Variants of a nanobody against a flavin reductase like domain-containing protein

The target is a flavin reductase like domain-containing protein from Actinomycetota.

Target sequence: MIDPVLKRSLGQMIKGVEVVGAHHEGVSRAFCSHWVTQVSFEEPIVMSSVSPKHDTYPLMVASGQFSVSILAGDQVDVGQYFSYPGRKFRYIADEYLDELPGSRLPVVRNCIAWLRCEIFQQMTMVDHELLFARVVEVGPGRLKEPPLLYSSRLGWRITGDKAREPGTSVRDALLERLAAAGFDAGPDDDGDDA

Starting nanobody sequence, numbered sequentially along the chain: ELQLVESGGGLVQAGGSLTVSCAASGRSISTYFMAWSRQAPGKERELVAGITPGGYTLYADTVKGRFTISRDNAKNTLYLQMNSLKPEDTAMYYCAAYGFGTTPTGGLQEYWGQGTQVTVSG

A model of the two together, with the target as the first chain:
């Protein structure tokens, strides 16, 4: 049992919304996930944390690969469809999915972009399996659309106004404070501004 | 080293029932996703049914409601009960085990049996 304050606090973590799909020997399944994240810069590595209760999980393992479809803010209906009622009812969702040639992985039609991911490592983490994969193929789609977001406290969200006031630079203000305090910011910070 | 041997195939009339078995040795099947796949002549191999370590089952649409997968970890054996058999179910049936194993180095592990023939006469 998780402490109520901890549960509420975790529920504030904003997450992306992706549909994870898999295909193996003529069977395809997909589910909506909030637990996919990039975990490396130098290699394009993602991690998917997946409950083994999802029908998609065994297909991910058996094929050694999965797709990630990044949902746009106008795709709440797609996110909801693949979340509910969960496990085995989503294998016939052809109206939302395209099939990739070759791999036959299901991907969401009109998403921001889809990724084909090849698993190289798995870790069991209590009630979930962490699947680490290299991104080996990308299909761009509506790249300029705002992504769909989620937290268990706030529900489905779309990105809105910028948090920083227009015409201001937090970096410039911090550099000013460092100079006033007699510190040099260092030249390698210029690379990060590019 | 996990080894898989299927048995129980044979000739059966349409509408009939048959159970095929897969005896495993060398390693426990308890941590693997276990599956039955089938291949008819001239067709691609297709997944029929699967069962996770936690007992969660998955079925192909073409067999759902007619076939039941189960496992007995104590006997290290996988089963497929096939009811209401149709001529279209005629195929070589293969037992498979999938997982990343228990080793820390990971990597997909995949083991197959030699298959057992099921023939459904119409």

The structures and binding effects described here, however plausible, are computed and have not been measured.

In design 1, changing tyrosine 98 to tryptophan in the binder's CDR3 is predicted to lower binding to the target greatly. Tyr98 hydrogen-bonds to target His24 and rests against both His24 and Ala62, whereas the tryptophan variant cannot be placed reliably on the target. The larger ring, which lacks the hydroxyl, probably cannot reproduce this fit. The starting design remains the running best.

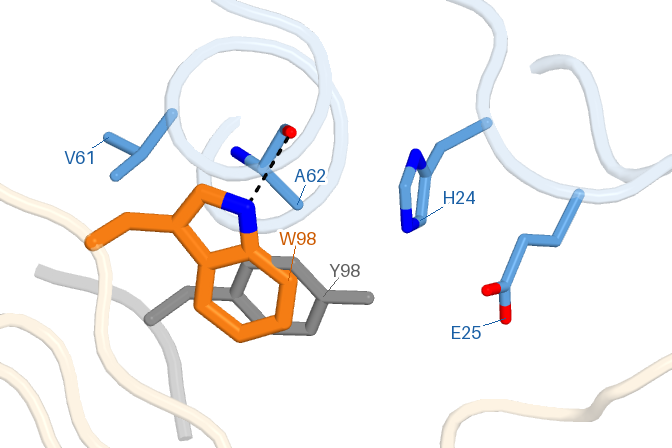
Binder tyrosine 98 (gray) to tryptophan (orange), with target His24, Glu25, Val61 and Ala62 in blue. Only one of the repeated predictions is pictured each time, with dashes for its possible hydrogen bonds; a bond that most other predictions lack is treated as absent in the text.

In design 2, the replacement of phenylalanine 100 to isoleucine in CDR3 renders the binder more potent in predicted binding. Ile100 keeps the contacts with target Val61, Ile119 and Gln122 and adds Gln121. Nearby, the backbones of binder Gly101 and Thr102 gain hydrogen bonds to target Gln122 and Gln121, respectively, and binder Leu108 meets target Gly64. A compact hydrophobic side chain may let the loop settle along this target strand. Ile100 is carried forward.

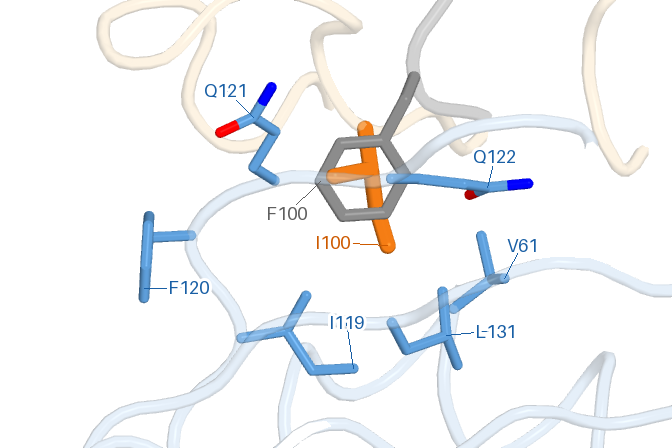
Phenylalanine 100 to isoleucine, with target Val61, Ile119, Gln121 and Gln122.

Design 3 assesses tyrosine 56 to tryptophan in CDR2; the variant is predicted to bind about as strongly as the running best. Either ring lies against target Lys53, and the larger one finds no additional partner. Tyr56 is retained.

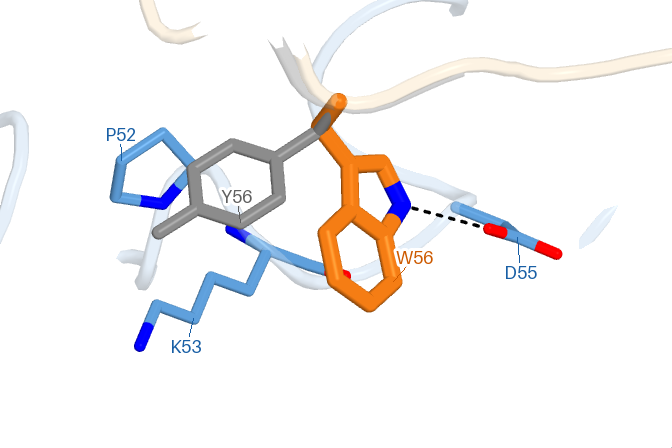
Tyrosine 56 to tryptophan, with target Pro52, Lys53 and Asp55.

In design 4, changing isoleucine 100 to glutamine is expected to lower binding sharply. Ile100 sits among target Val61, Ile119, Gln121 and Gln122, but with glutamine no dependable complex emerges. A polar amide is probably costly to bury beside the hydrophobic members of this group. Ile100 stays.

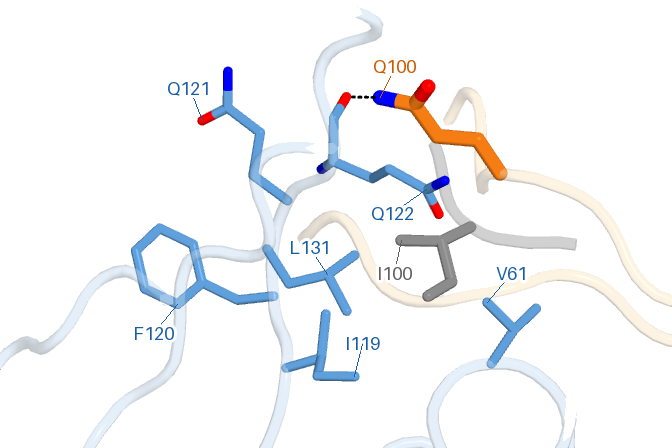
Isoleucine 100 to glutamine, with target Val61, Ile119, Gln121 and Gln122.

In design 5, the replacement of leucine 58 to serine in CDR2 is predicted to render the binder far less potent. Leu58 lies against target Asp55 and Leu59, while the serine variant has no well-defined bound position. Serine is likely too small and polar to cover this surface at the start of a target helix. Leu58 is kept.

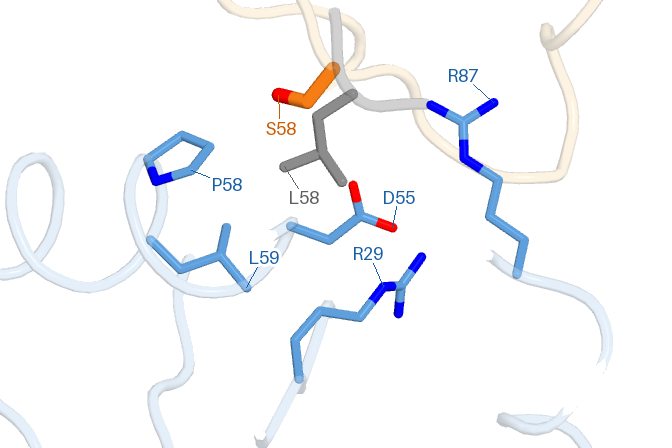
Leucine 58 to serine, with target Arg29, Asp55, Pro58 and Leu59.

Design 6 examines tyrosine 98 to leucine; the variant is computed to bind much less strongly than the running best. In place of the tyrosine's contacts with target His24 and Ala62, there is no credible binding arrangement. Leucine has neither a ring nor a hydroxyl, which suggests that hydrophobicity alone is insufficient here. Tyr98 is retained.

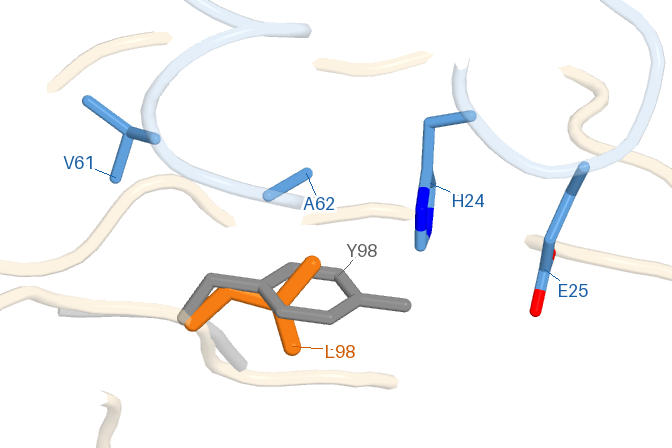
Tyrosine 98 to leucine, with target His24, Glu25, Val61 and Ala62.

In design 7, introducing two CDR3 replacements, proline 104 to arginine and glutamate 110 to lysine, is predicted to raise binding greatly. Pro104 rests on target Gln121, whereas Arg104 forms a salt bridge with target Glu43 and lies against Phe120, although it also approaches the positive charge of target Arg134. Binder Glu110 has no persistent partner, and Lys110 only grazes target Ala62 and Ser63. The new contacts are more substantial at position 104, but the gain cannot be assigned to either replacement alone. Both are carried forward.

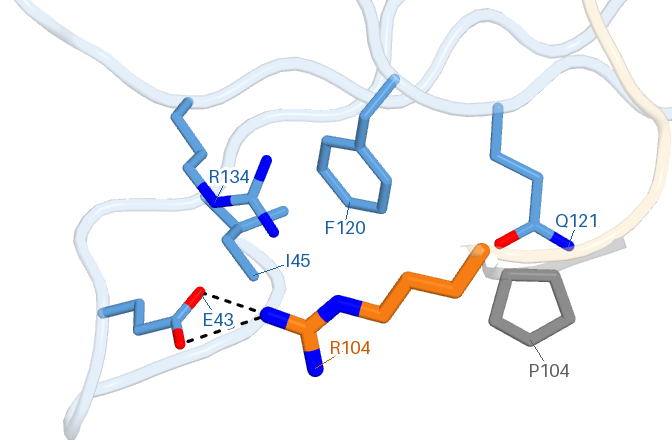
Proline 104 to arginine, with target Glu43, Phe120, Gln121 and Arg134.

In design 8, the replacement of arginine 104 to lysine renders the binder less potent in modelled binding. Lys104 keeps the charge but loses both the salt bridge to target Glu43 and the contact with Phe120. The backbone hydrogen bonds from binder Gly101 and Thr102 to the target also disappear. Arginine's longer reach and flat guanidinium group may help hold this part of the loop in place. Arg104 stays.

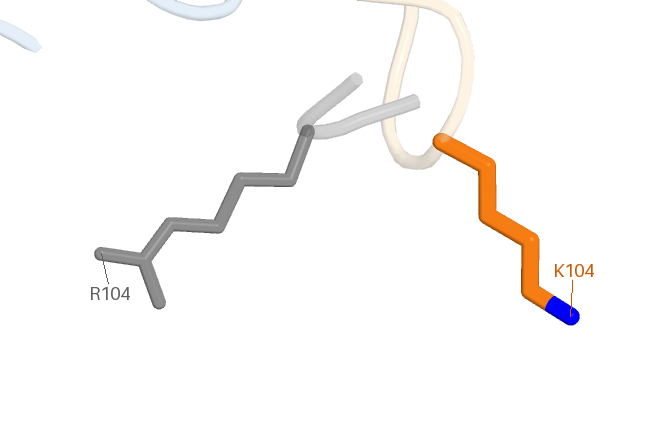
Arginine 104 to lysine, with the earlier binder superposed on the new pose and no target residue near enough to draw.

Design 9 assesses tyrosine 56 to valine; the variant is expected to bind less strongly than the running best. Tyrosine leans on target Lys53, but valine only brushes Pro52 and Lys53. It appears too short to replace the ring's contact surface, and Tyr56 is kept.

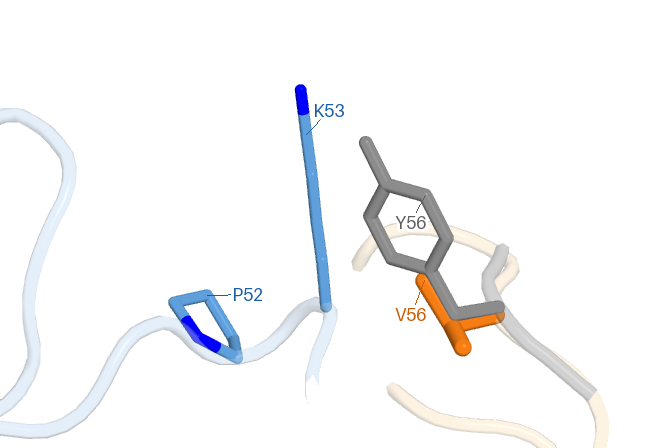
Tyrosine 56 to valine, with target Pro52 and Lys53.

In design 10, changing isoleucine 100 to histidine is predicted to lower binding greatly. His100 still touches target Gln122 but gives up Val61, Ile119 and Gln121. Binder Gly101 and Thr102 lose their backbone hydrogen bonds, and Arg104 leaves target Phe120. A flat, polar ring seems to fill this site poorly, with effects that spread along the loop. Ile100 is retained.

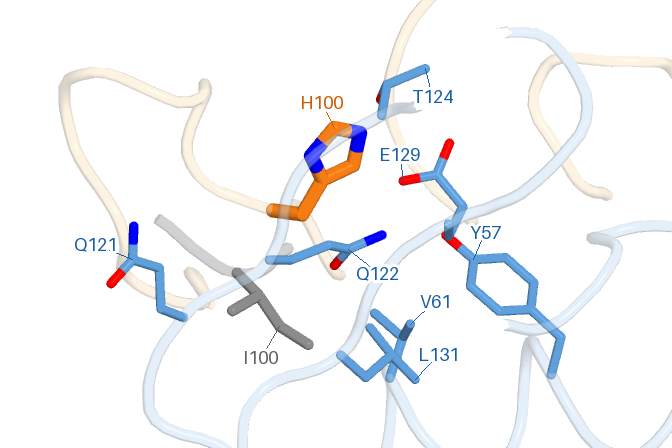
Isoleucine 100 to histidine, with target Tyr57, Val61, Gln121 and Gln122.

In design 11, the replacement of tyrosine 98 to arginine is computed to render the binder less potent. Arg98 stays against target Ala62 and hydrogen-bonds to its backbone, and binder Gly107 gains a backbone hydrogen bond with target Phe120. However, the tyrosine's hydrogen bond to target His24 is lost, as is its packing against His24 and Val61. The new bonds apparently do not compensate, and Tyr98 stays.

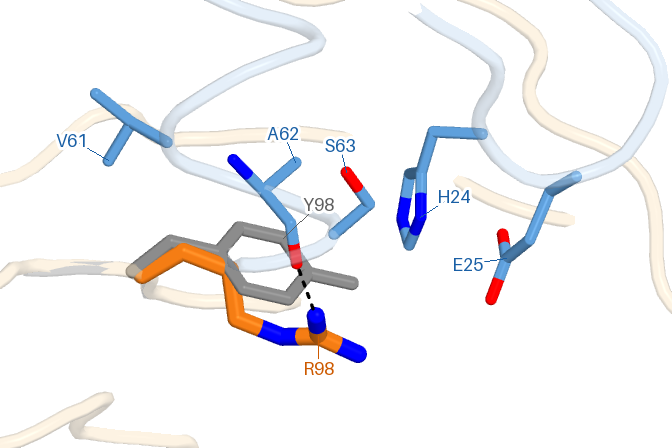
Tyrosine 98 to arginine, with target His24, Val61, Ala62 and Ser63.

Design 12 examines isoleucine 100 to proline; the variant is predicted to bind far less strongly than the running best. Of the isoleucine's target partners, Pro100 keeps only Gln122. Binder Leu108 now reaches target Val61, but Thr102 loses its hydrogen bond to target Gln121, and Arg104 its contact with target Phe120. Proline probably extends too little into the site and may also constrain the loop backbone. Ile100 is kept.

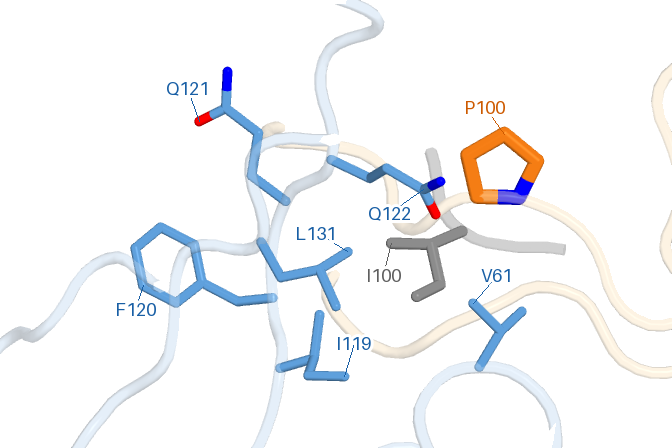
Isoleucine 100 to proline, with target Val61, Ile119, Gln121 and Gln122.

In design 13, changing isoleucine 100 to leucine is expected to lower binding. Leu100 holds on to target Ile119 and Gln122 but not Val61 or Gln121. Binder Thr102, Arg104 and Leu108 also lose their respective contacts with target Gln121, Phe120 and Gly64. Because the two side chains are hydrophobic isomers, the difference likely reflects shape, with branching next to the backbone fitting better. Ile100 is retained.

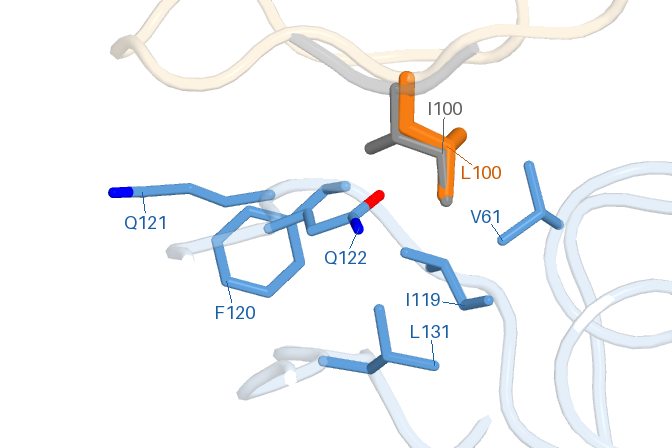
Isoleucine 100 to leucine, with target Val61, Ile119, Gln121 and Gln122.

In design 14, the replacement of glycine 107 to tyrosine in CDR3 renders the binder less potent in predicted binding. Gly107 scarcely reaches target Phe120, while Tyr107 packs against it. The binder shifts on the target, however, and its Ile100 separates from target Val61, Ile119 and Gln121. The added ring seems to gain its contact at the expense of more valuable ones. Gly107 stays.

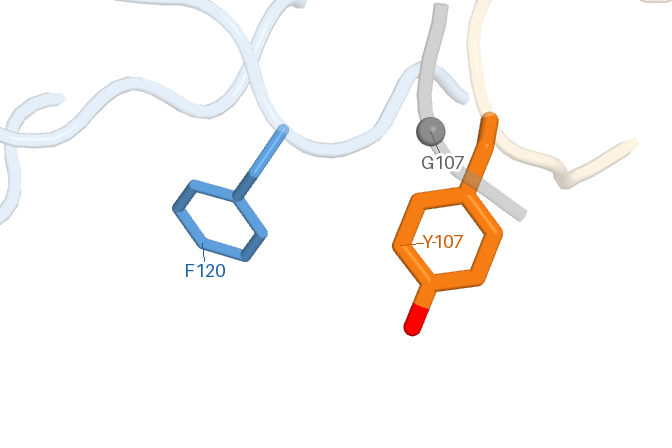
Glycine 107 to tyrosine, with target Phe120.

Design 15 assesses tyrosine 56 to glutamine together with lysine 110 to glutamine; the variant is computed to bind less strongly than the running best. Gln56 remains against target Lys53 and adds a hydrogen bond to its backbone. Gln110 exchanges the lysine's glancing contacts for a hydrogen bond to the backbone of target Ala62. Such bonds may add little when they merely replace bonds to water, though the effects of the two replacements cannot be separated. Neither is carried forward.

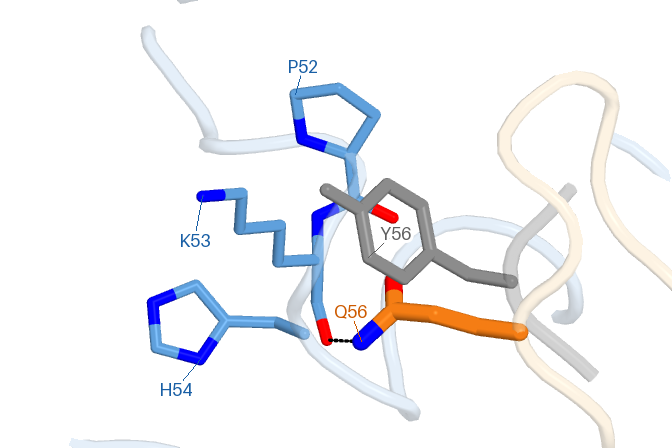
Tyrosine 56 to glutamine, with target Pro52, Lys53 and His54.

In design 16, changing tyrosine 56 to glutamate is predicted to lower binding. Glu56 still touches target Lys53 but forms no salt bridge with it, while binder Tyr59 gains a backbone hydrogen bond to target Arg29. Taken with the other variants at position 56, this suggests that a broad aromatic face suits the lysine better than an opposite charge does. Tyr56 is kept.

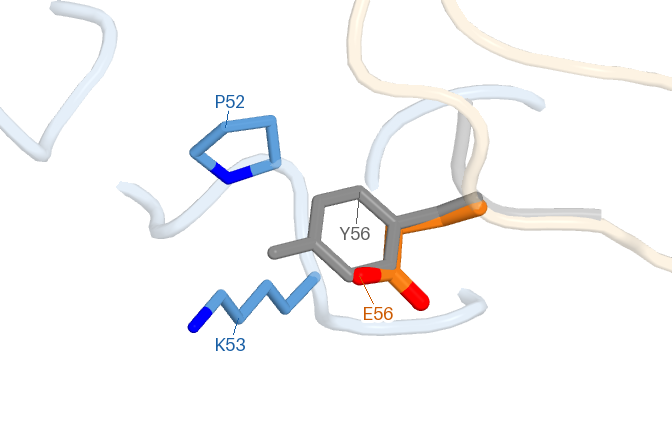
Tyrosine 56 to glutamate, with target Pro52 and Lys53.

In design 17, the replacement of phenylalanine 33 to leucine in CDR1 is expected to render the binder more potent. Leu33 preserves the contacts with target Pro58 and Ala62 and adds Val61 on the same helix. Binder Thr52 moves from target Pro58 to Tyr57, binder Leu58 picks up target Pro58, and binder Leu47 now packs against target Glu25. The smaller side chain may allow a closer fit around the helix. Leu33 is carried forward.

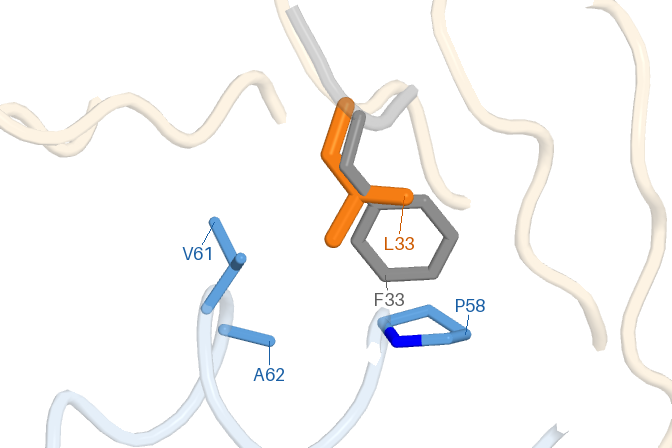
Phenylalanine 33 to leucine, with target Pro58, Val61 and Ala62.

Design 18 examines leucine 58 to lysine; the variant is predicted to bind far less strongly than the running best. Leu58 covers target Asp55, Pro58 and Leu59, whereas the lysine variant yields no trustworthy complex. Although target Asp55 offers an opposite charge, this result and the one for serine suggest that the site needs nonpolar packing. Leu58 is retained.

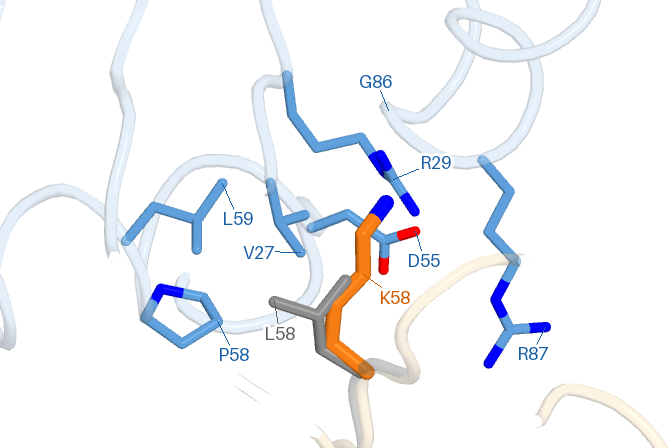
Leucine 58 to lysine, with the variant superposed on the earlier design's pose beside target Arg29, Asp55, Pro58 and Leu59.

The best design overall is design 17, which differs from the start by Leu33, Ile100, Arg104 and Lys110. It is predicted to bind far more strongly than the starting nanobody, and its interface is modelled with confidence.

Final nanobody sequence: ELQLVESGGGLVQAGGSLTVSCAASGRSISTYLMAWSRQAPGKERELVAGITPGGYTLYADTVKGRFTISRDNAKNTLYLQMNSLKPEDTAMYYCAAYGIGTTRTGGLQKYWGQGTQVTVSG

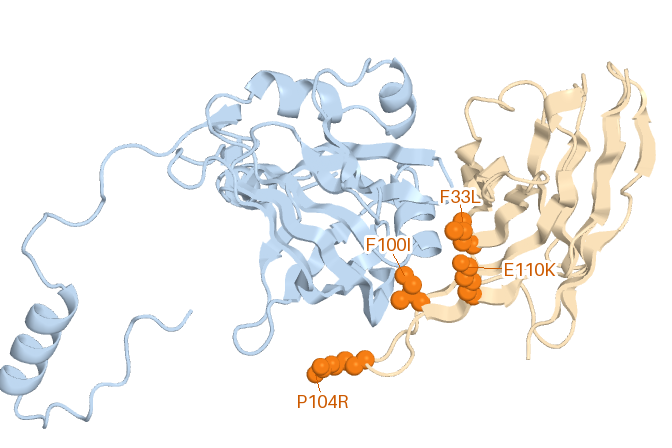
The final complex, with the target in pale blue, the binder in pale orange and the side chains that differ from the start as orange spheres.

Against this target, the predictions favor medium-sized aliphatic side chains around the target helix bearing Pro58, Leu59, Val61 and Ala62. These are leucine at binder positions 33 and 58 and isoleucine at position 100, which also reaches the target strand that binder Gly101 and Thr102 hold through backbone hydrogen bonds. They further favor tyrosine at position 98 against target His24, an aromatic ring at position 56 against target Lys53, and arginine over lysine at position 104 beside target Glu43 and Phe120. The separate contribution of binder Lys110 is unresolved. In the modelled framework, binder Ser37, Arg45 and Leu47 engage target Glu25, and binder Asp61 pairs with target Arg29, although no design varies these positions.

The predictions disfavor polar or charged side chains at binder positions 58 and 100, proline or differently shaped hydrophobic residues at position 100, loss of the tyrosine at position 98 or of the ring at position 56, and a bulky ring at position 107. In this series, an added hydrogen bond or contact is not predicted to strengthen binding when it comes at the cost of the packing made by Tyr98 or Ile100.